Designing a nanobody against an iron-only hydrogenase system regulator

The target, an iron-only hydrogenase system regulator from Bacillota: MKSSVISLVLDKRTEDAPDVQEVLTRNGCLIRVRLGVHDVKGCSDNGLIILVVEGDETEIQSFIDDLKQFPRVRVNHMDL

The starting nanobody, numbered sequentially along its chain: EVQLVESGGGLVQAGGSLRLSCVASGIILSKGANAWYRQPPGNERDWVATIYKSKIQYADSVKGRFTVSRDNAKNTLYLQMNSLEPEDTATYYCWDGRKQIWGQGTLVTVSS

Folding the sequences together gives this model.
Amino acid sequence: MKSSVISLVLDKRTEDAPDVQEVLTRNGCLIRVRLGVHDVKGCSDNGLIILVVEGDETEIQSFIDDLKQFPRVRVNHMDL
Amino acid sequence: EVQLVESGGGLVQAGGSLRLSCVASGIILSKGANAWYRQPPGNERDWVATIYKSKIQYADSVKGRFTVSRDNAKNTLYLQMNSLEPEDTATYYCWDGRKQIWGQGTLVTVSS
């Protein structure tokens, strides 16, 4: 059992968010906390999502790899 | 056993066109995101275009001039490059997102 924090920065939020959301939906059982951070100026085309995930190490890595398919989404993670 | 092999690069005059191909073996391209990147001489590798499912996206610098497509029967990714400029000179790389692998690259040189 592994826990990780994943950060997603969407540089083109309106174009890429639907595909990112589909990946989040497919991996919903891993996600314990999801935070969306609004830009201080409101409706910017940047987005930040913070995830706390818990599950099998292989499943978490597969989830991270799926997110990394999007070139305008910057994915980072930290194992707990 | 998984390979991406680019071809179609070469020397072309400004304003000209080239079509790049990327043939995949050991994976099925249509199951993931596939992209073209390029590395200009002495610079970092830059994103050019991505095809994911039915969605196609382009970097602003190539939009309207470049077209990405995929032939699933041939397991091949294409990049049609039109109205080429000297700034398009780079080594072009094919990328598969599901396996996160790169091809060897194909050099495109655009002369003025």

Every verdict on binding here comes from computed structures, so neither the structures nor the outcomes are measurements.

The first trial makes two swaps in the nanobody, Tyr52Arg in CDR2 and Trp95His in CDR3, and ranks worse than the starting design. Tyr52 rests against the target's Asp19 and Phe70, and Trp95 against its Gln69. The variant has no reliable docked position, so its contacts are unknown, but losing two broad aromatic surfaces is a plausible cause. The starting design remains the parent, the best so far and the basis for further swaps.

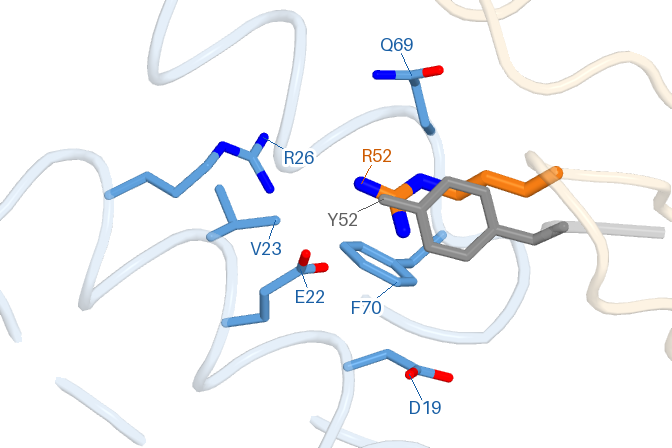
Tyr52Arg near target Asp19 and Phe70, with the old side chain in gray, the new one in orange and target residues in blue. These views use one predicted model apiece and draw its polar contacts as dashes; a bond that most other predictions lack is treated as absent in the text.

Gln57His in CDR2 and Arg98Lys in CDR3 together are predicted to strengthen binding. Gln57 hydrogen-bonds to target Asp16 and Arg72, whereas histidine keeps the Arg72 bond and lays its ring against that residue and Glu15. Arg98 only grazes the target's Gln69, but lysine forms a salt bridge with its Asp66. Either gain could matter, and both swaps enter the parent.

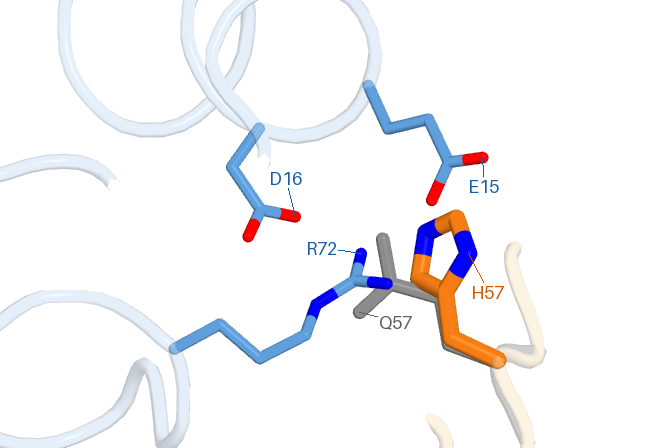
Gln57His with target Glu15, Asp16 and Arg72.

With Tyr52Phe and Lys55Arg, both in CDR2, the design ranks better and becomes the parent. Phenylalanine keeps tyrosine's contacts with target Asp19 and Phe70. Arginine keeps lysine's salt bridge to target Asp19, adds another to Glu22 and leans on Pro18. Its broad charged tip seems suited to this acidic helix, though neither swap is tested alone. Nearby, the binder's His57 trades target Arg72 for a hydrogen bond to the Glu15 backbone.

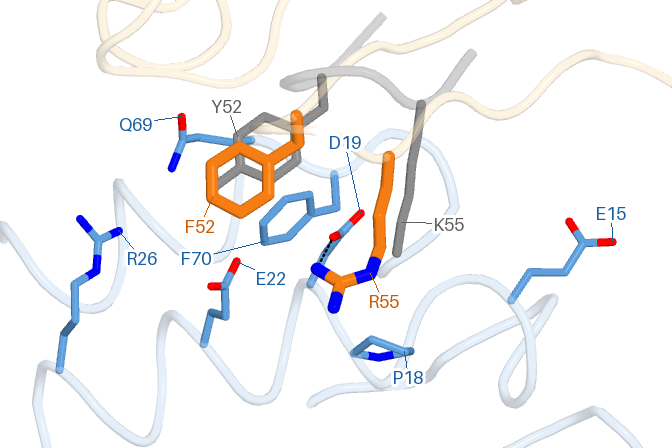
Tyr52Phe and Lys55Arg with target Pro18, Asp19, Glu22 and Phe70.

Ser30Ala in CDR1, paired with Phe52Tyr, leaves the ranking about level. Position 30 has no lasting contact either way. The restored hydroxyl at 52 hydrogen-bonds to target Glu22 and Arg26, while the binder's Arg55 loses some close contact with target Asp19. The ring appears to matter more than the hydroxyl, and the parent stays.

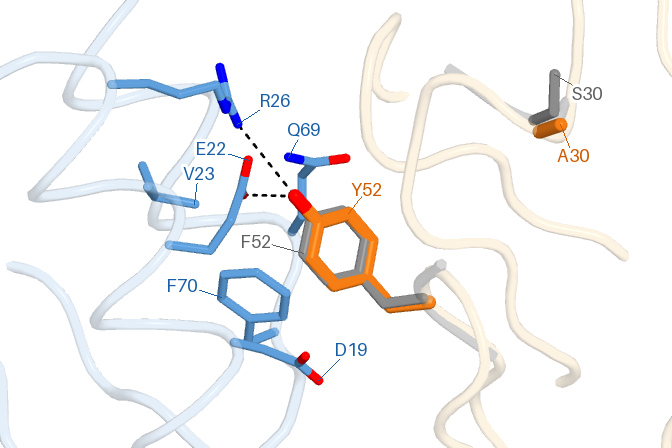
Phe52Tyr and Ser30Ala with target Asp19, Glu22, Arg26 and Phe70.

The next trial combines Asn34Val in CDR1 with Gln100Lys in CDR3 and is predicted to strengthen binding. Gln100 only brushes target Asp65 and Lys68 in the parent, while lysine lies against Asp65 and hydrogen-bonds to its backbone. A positive side chain plausibly suits that acidic spot. Position 34 stays out of contact, though valine could act indirectly. Both swaps are kept.

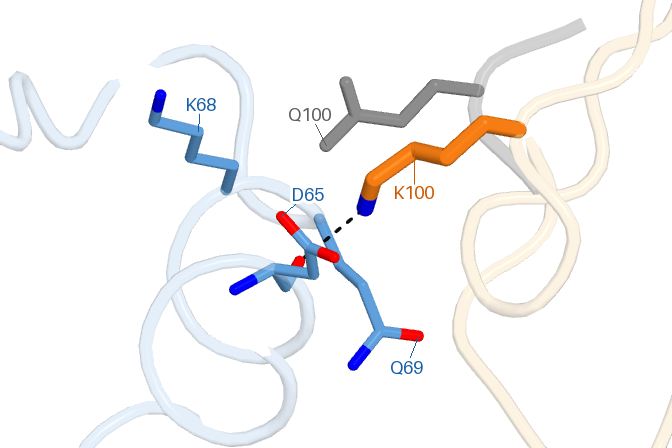
Gln100Lys with target Asp65, Lys68 and Gln69.

Ala33Glu in CDR1, Arg55Pro and Lys100Pro rank far worse, and no dependable complex emerges. In the parent, Ala33 touches target Gln69 and bonds to it through the backbone, Arg55 pairs with Asp19, and Lys100 holds Asp65. The swaps remove two positive charges, add a negative one against an acidic surface and constrain the backbone twice, any of which could hurt.

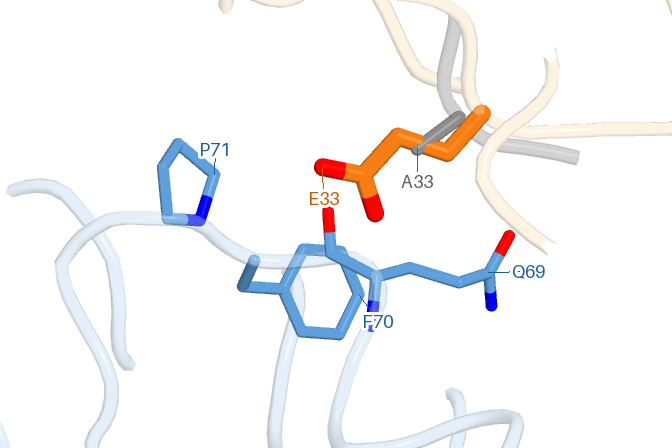
Ala33Glu, laid onto the earlier design's pose, with target Gln69, Phe70 and Pro71.

Phe52Gly with Arg55Glu is predicted to weaken binding greatly, again without a trustworthy pose. Glycine has nothing to replace the ring against target Asp19 and Phe70. Glutamate puts a negative charge where arginine paired with that same Asp19, so attraction probably turns into repulsion.

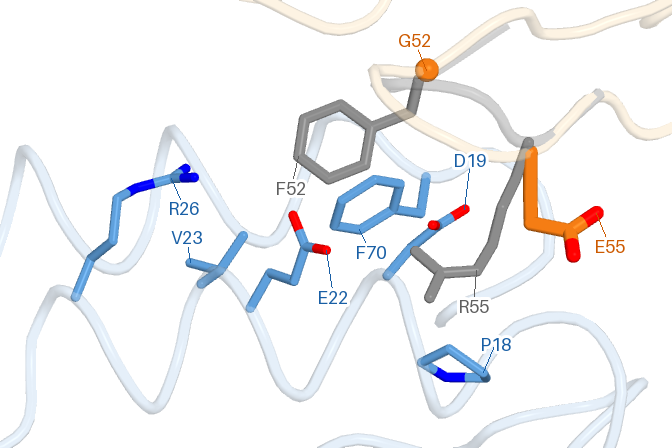
Phe52Gly and Arg55Glu, laid onto the earlier design's pose, with target Asp19, Glu22 and Phe70.

Swapping in Ala33Tyr, His57Lys and Lys98Thr makes little difference to the ranking. Tyr33 keeps the backbone bond to target Gln69 and extends over Phe70 and Pro71. Lys57 exchanges histidine's contacts with target Glu15 for a salt bridge to Asp19, while Thr98 gives up the bridge to Asp66. The binder's Tyr37 also takes over from its Trp47 against target Pro71 and Arg72. Gains and losses may cancel, and the parent is unchanged.

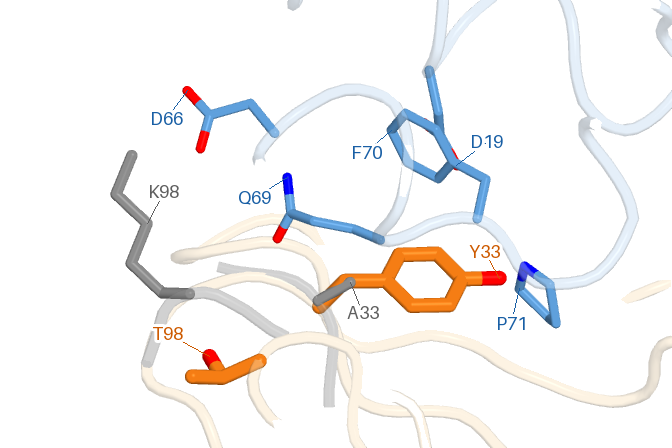
Ala33Tyr and Lys98Thr with target Asp66, Gln69, Phe70 and Pro71.

A trial of Tyr58Phe in CDR2 with Trp95Tyr and Gly97Ile in CDR3 ranks far worse. Position 58 only skims target Arg72 in either form. Isoleucine presses on target Gln69, which glycine hardly reaches, but the smaller ring at 95 loses that residue, and the binder's Lys100 loses its bond to target Asp65. The new contact seems a poor substitute for the old ones.

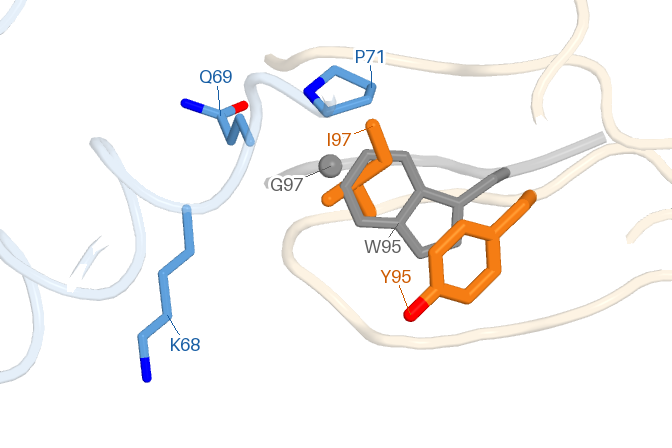
Gly97Ile and Trp95Tyr with target Lys68, Gln69 and Pro71.

Gly32Ser in CDR1 and Gly97Pro are predicted to weaken binding. Serine, like glycine, makes only glancing contact with target Gln69. Proline settles against Gln69, but the binder's Trp95 loses its hold there and Lys100 again drops its bond to target Asp65. Filling the space at 97 may disturb the rest of CDR3.

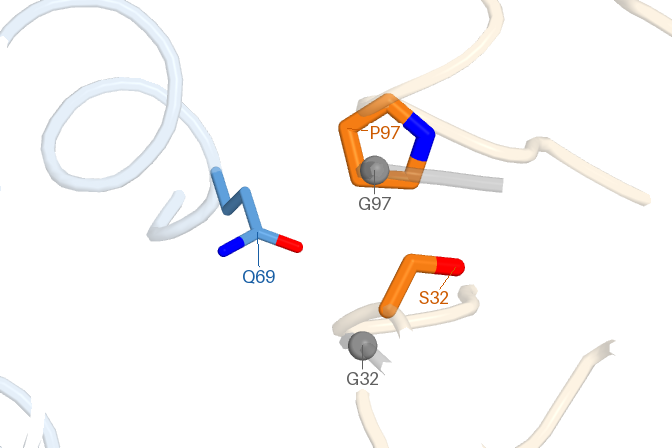
Gly97Pro and Gly32Ser with target Gln69.

The combination of Phe52Tyr, Lys53Val in CDR2 and Lys100Asp ranks far worse. Tyr52 regains its hydrogen bonds to target Glu22 and Arg26, but Val53 loses lysine's contact with Glu22, and Asp100 no longer holds Asp65. Since tyrosine was tolerated earlier, suspicion falls on the two lost lysines beside acidic target residues.

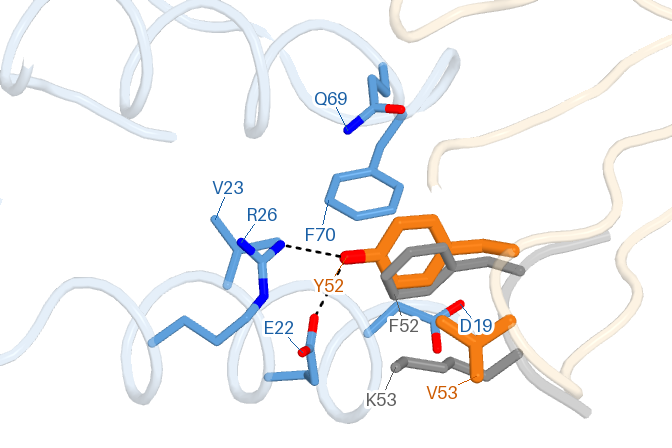
Phe52Tyr and Lys53Val with target Asp19, Glu22, Arg26 and Phe70.

Predicted binding weakens sharply with Tyr58Asn and Gly97Asn. Position 58 remains at the fringe of target Arg72. Asn97 meets target Gln69, while the binder's Trp95 lets go of it and Lys98 loses its salt bridge to target Asp66. New contacts elsewhere, including binder Asp60 with target Lys12, do not rescue the design. As with isoleucine and proline, a larger residue at 97 coincides with neighbors losing their grip.

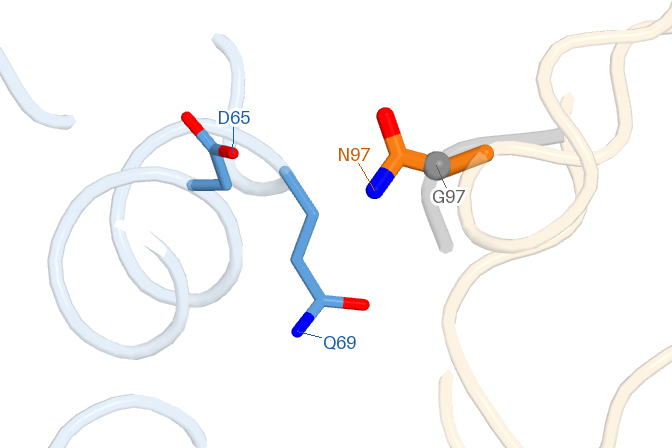
Gly97Asn with target Asp65 and Gln69.

Thr50Leu and Arg55Tyr, both in CDR2, rank far worse, and the variant cannot be placed on the target with confidence. Thr50 lies at the edge of target Pro71, where leucine might crowd the interface. Tyrosine could offer a surface to target Pro18, but cannot replace arginine's salt bridge to Asp19.

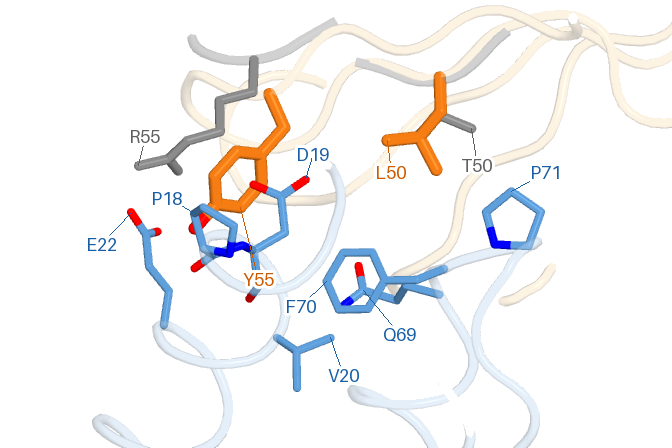
Arg55Tyr and Thr50Leu, laid onto the earlier design's pose, with target Pro18, Asp19 and Pro71.

Three CDR2 swaps, Lys53Arg, Ser54Thr and Ile56Thr, are predicted to strengthen binding. Arginine keeps lysine's contact with target Glu22 and adds a salt bridge to it, although it too sits near the positive Arg26. Positions 54 and 56 have no stable contact before or after, and the binder's His57 moves its hydrogen bond from target Glu15 to Asp19. The bridge is the most visible explanation, but the threonines could help shape the loop. All three join the parent.

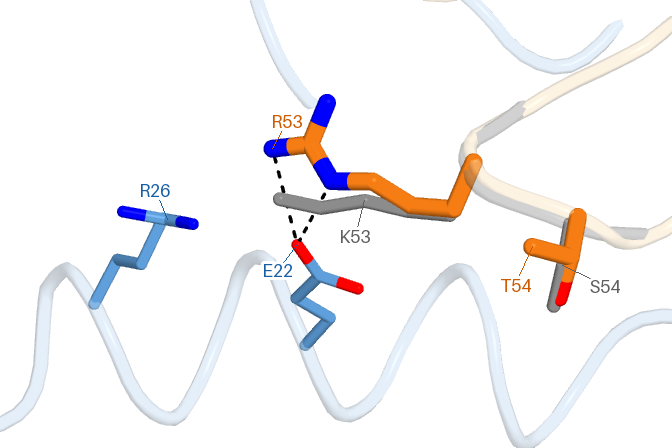
Lys53Arg and Ser54Thr with target Glu22 and Arg26.

On this parent, Phe52Tyr, His57Thr and Lys100Gln rank worse. Tyrosine again adds hydrogen bonds to target Glu22 and Arg26. The short Thr57, however, loses histidine's bond to target Asp19 and scarcely reaches Glu15, and Gln100 loses the bond to the Asp65 backbone. Those losses probably outweigh anything the hydroxyl adds.

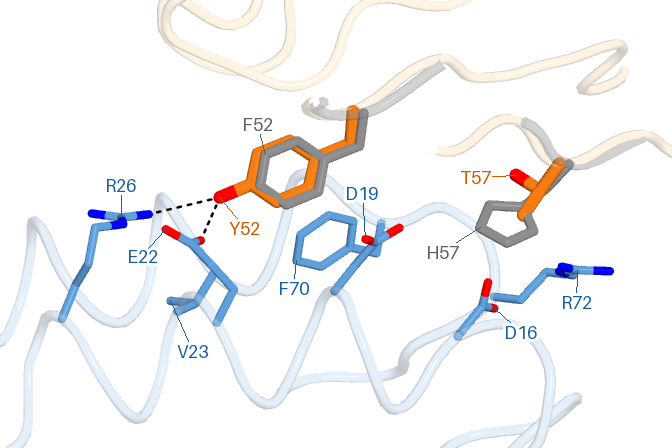
Phe52Tyr and His57Thr with target Asp19, Glu22, Arg26 and Arg72.

Gly32Arg with Phe52Pro is predicted to weaken binding severely, leaving no credible docked structure. Arginine adds bulk where glycine just brushes target Gln69. Proline removes the ring that now spans target Asp19, Glu22 and Phe70, and may also distort CDR2.

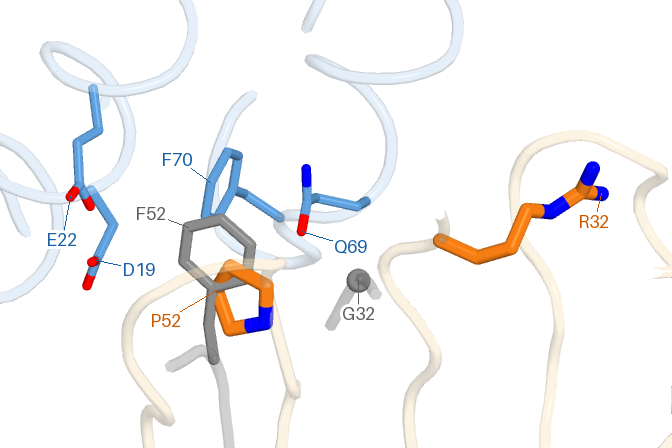
Phe52Pro and Gly32Arg with target Asp19, Glu22, Gln69 and Phe70.

When Ala33Thr comes with His57Lys, the design ranks far worse. Threonine keeps alanine's contacts with target Gln69 and adds a hydrogen bond. Lysine replaces histidine's contacts with salt bridges to target Asp16 and Asp19 and a bond to the Glu15 backbone. It also approaches the target's positive Arg72, and the binder's Arg55 leaves target Pro18. These costs do not clearly explain so large a drop, especially as Lys57 appeared earlier in a variant that held level.

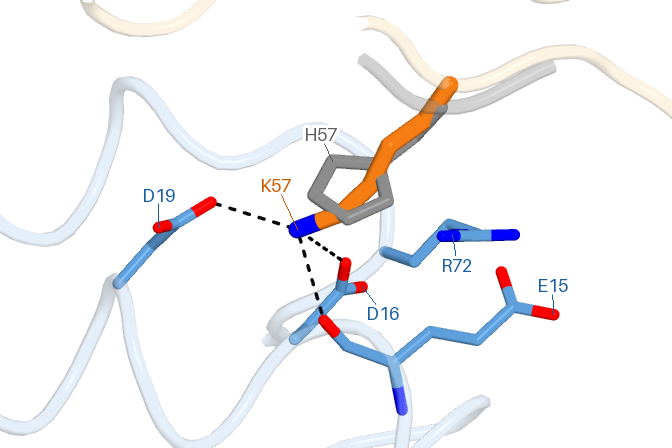
His57Lys with target Glu15, Asp16, Asp19 and Arg72.

Phe52Arg and His57Gln are predicted to weaken binding greatly, and the pose becomes too uncertain to read. The parent's two rings cover target Glu15, Asp19, Glu22 and Phe70 between them. Arginine might seem a match for those acids, but both variants carrying it at 52 fare poorly, which suggests that this position needs an aromatic surface more than a charge.

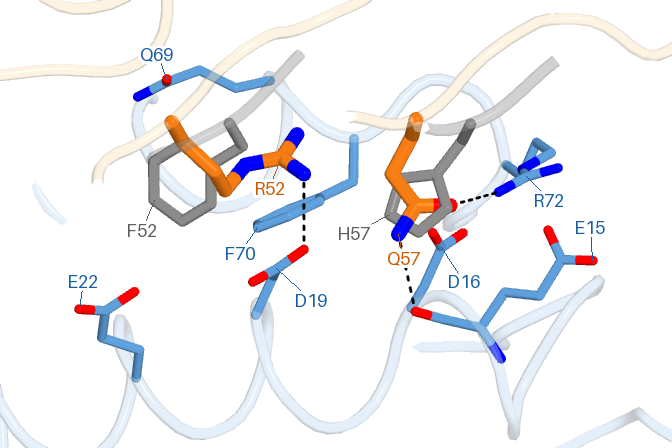
Phe52Arg and His57Gln with target Glu15, Asp19, Glu22 and Phe70.

His57Asn together with Trp95Thr ranks worse. Asparagine hydrogen-bonds to target Asp16 and Arg72, as the original glutamine did, in place of histidine's contacts with Glu15 and Asp19. Threonine loses tryptophan's contact with target Gln69, and the binder's Lys100 loses its bond to target Asp65. A few gains elsewhere, including the bridge from binder Asp60 to target Lys12, apparently fail to compensate.

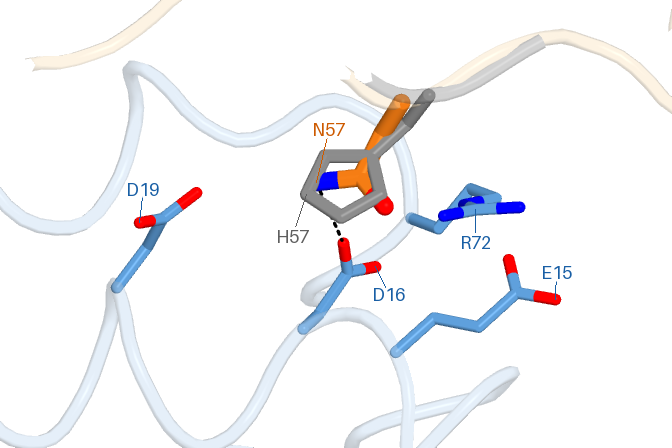
His57Asn with target Glu15, Asp16, Asp19 and Arg72.

The best design overall is the parent that carries Asn34Val, Tyr52Phe, Lys53Arg, Ser54Thr, Lys55Arg, Ile56Thr, Gln57His, Arg98Lys and Gln100Lys. It ranks far better than the start, and its interface is predicted with confidence.

Its sequence: EVQLVESGGGLVQAGGSLRLSCVASGIILSKGAVAWYRQPPGNERDWVATIFRTRTHYADSVKGRFTVSRDNAKNTLYLQMNSLEPEDTATYYCWDGKKKIWGQGTLVTVSS

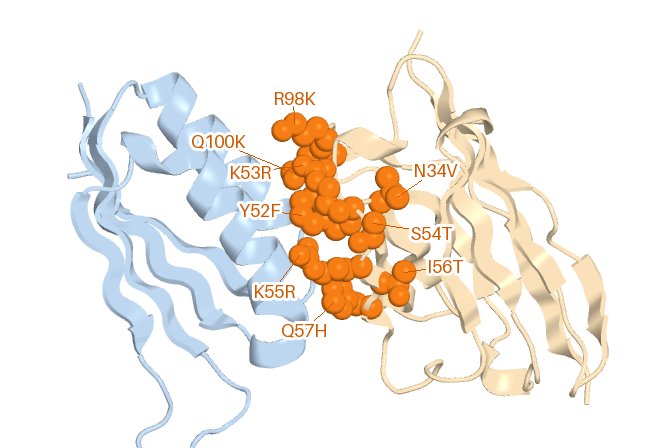
The whole final complex, with the target in pale blue, the binder in pale orange and side chains that differ from the start as orange spheres.

Against this target, the predictions favor aromatic contacts flanked by positive charges. In CDR2, that means phenylalanine or tyrosine at 52 against target Asp19 and Phe70, arginines at 53 and 55 pairing with Glu22 and Asp19 respectively, and histidine at 57 beside Glu15 and Asp19. In CDR3, they favor tryptophan at 95 against target Gln69, glycine at 97, and lysines at 98 and 100 reaching Asp66 and the Asp65 backbone. The binder's Ala33 holds target Gln69 through a backbone bond, while in the framework Trp47 covers target Pro71 and Arg72 and Lys63 pairs with Glu15.

The predictions disfavor removing the ring at 52, shrinking Trp95, enlarging Gly97, giving up the positive charge at 55, and placing acidic residues or prolines at the contact positions. Because every trial combines swaps, these preferences are inferred from patterns. Extra hydrogen bonds and salt bridges do not reliably improve the ranking, and the favored designs are those that add contacts while keeping the central ones in place.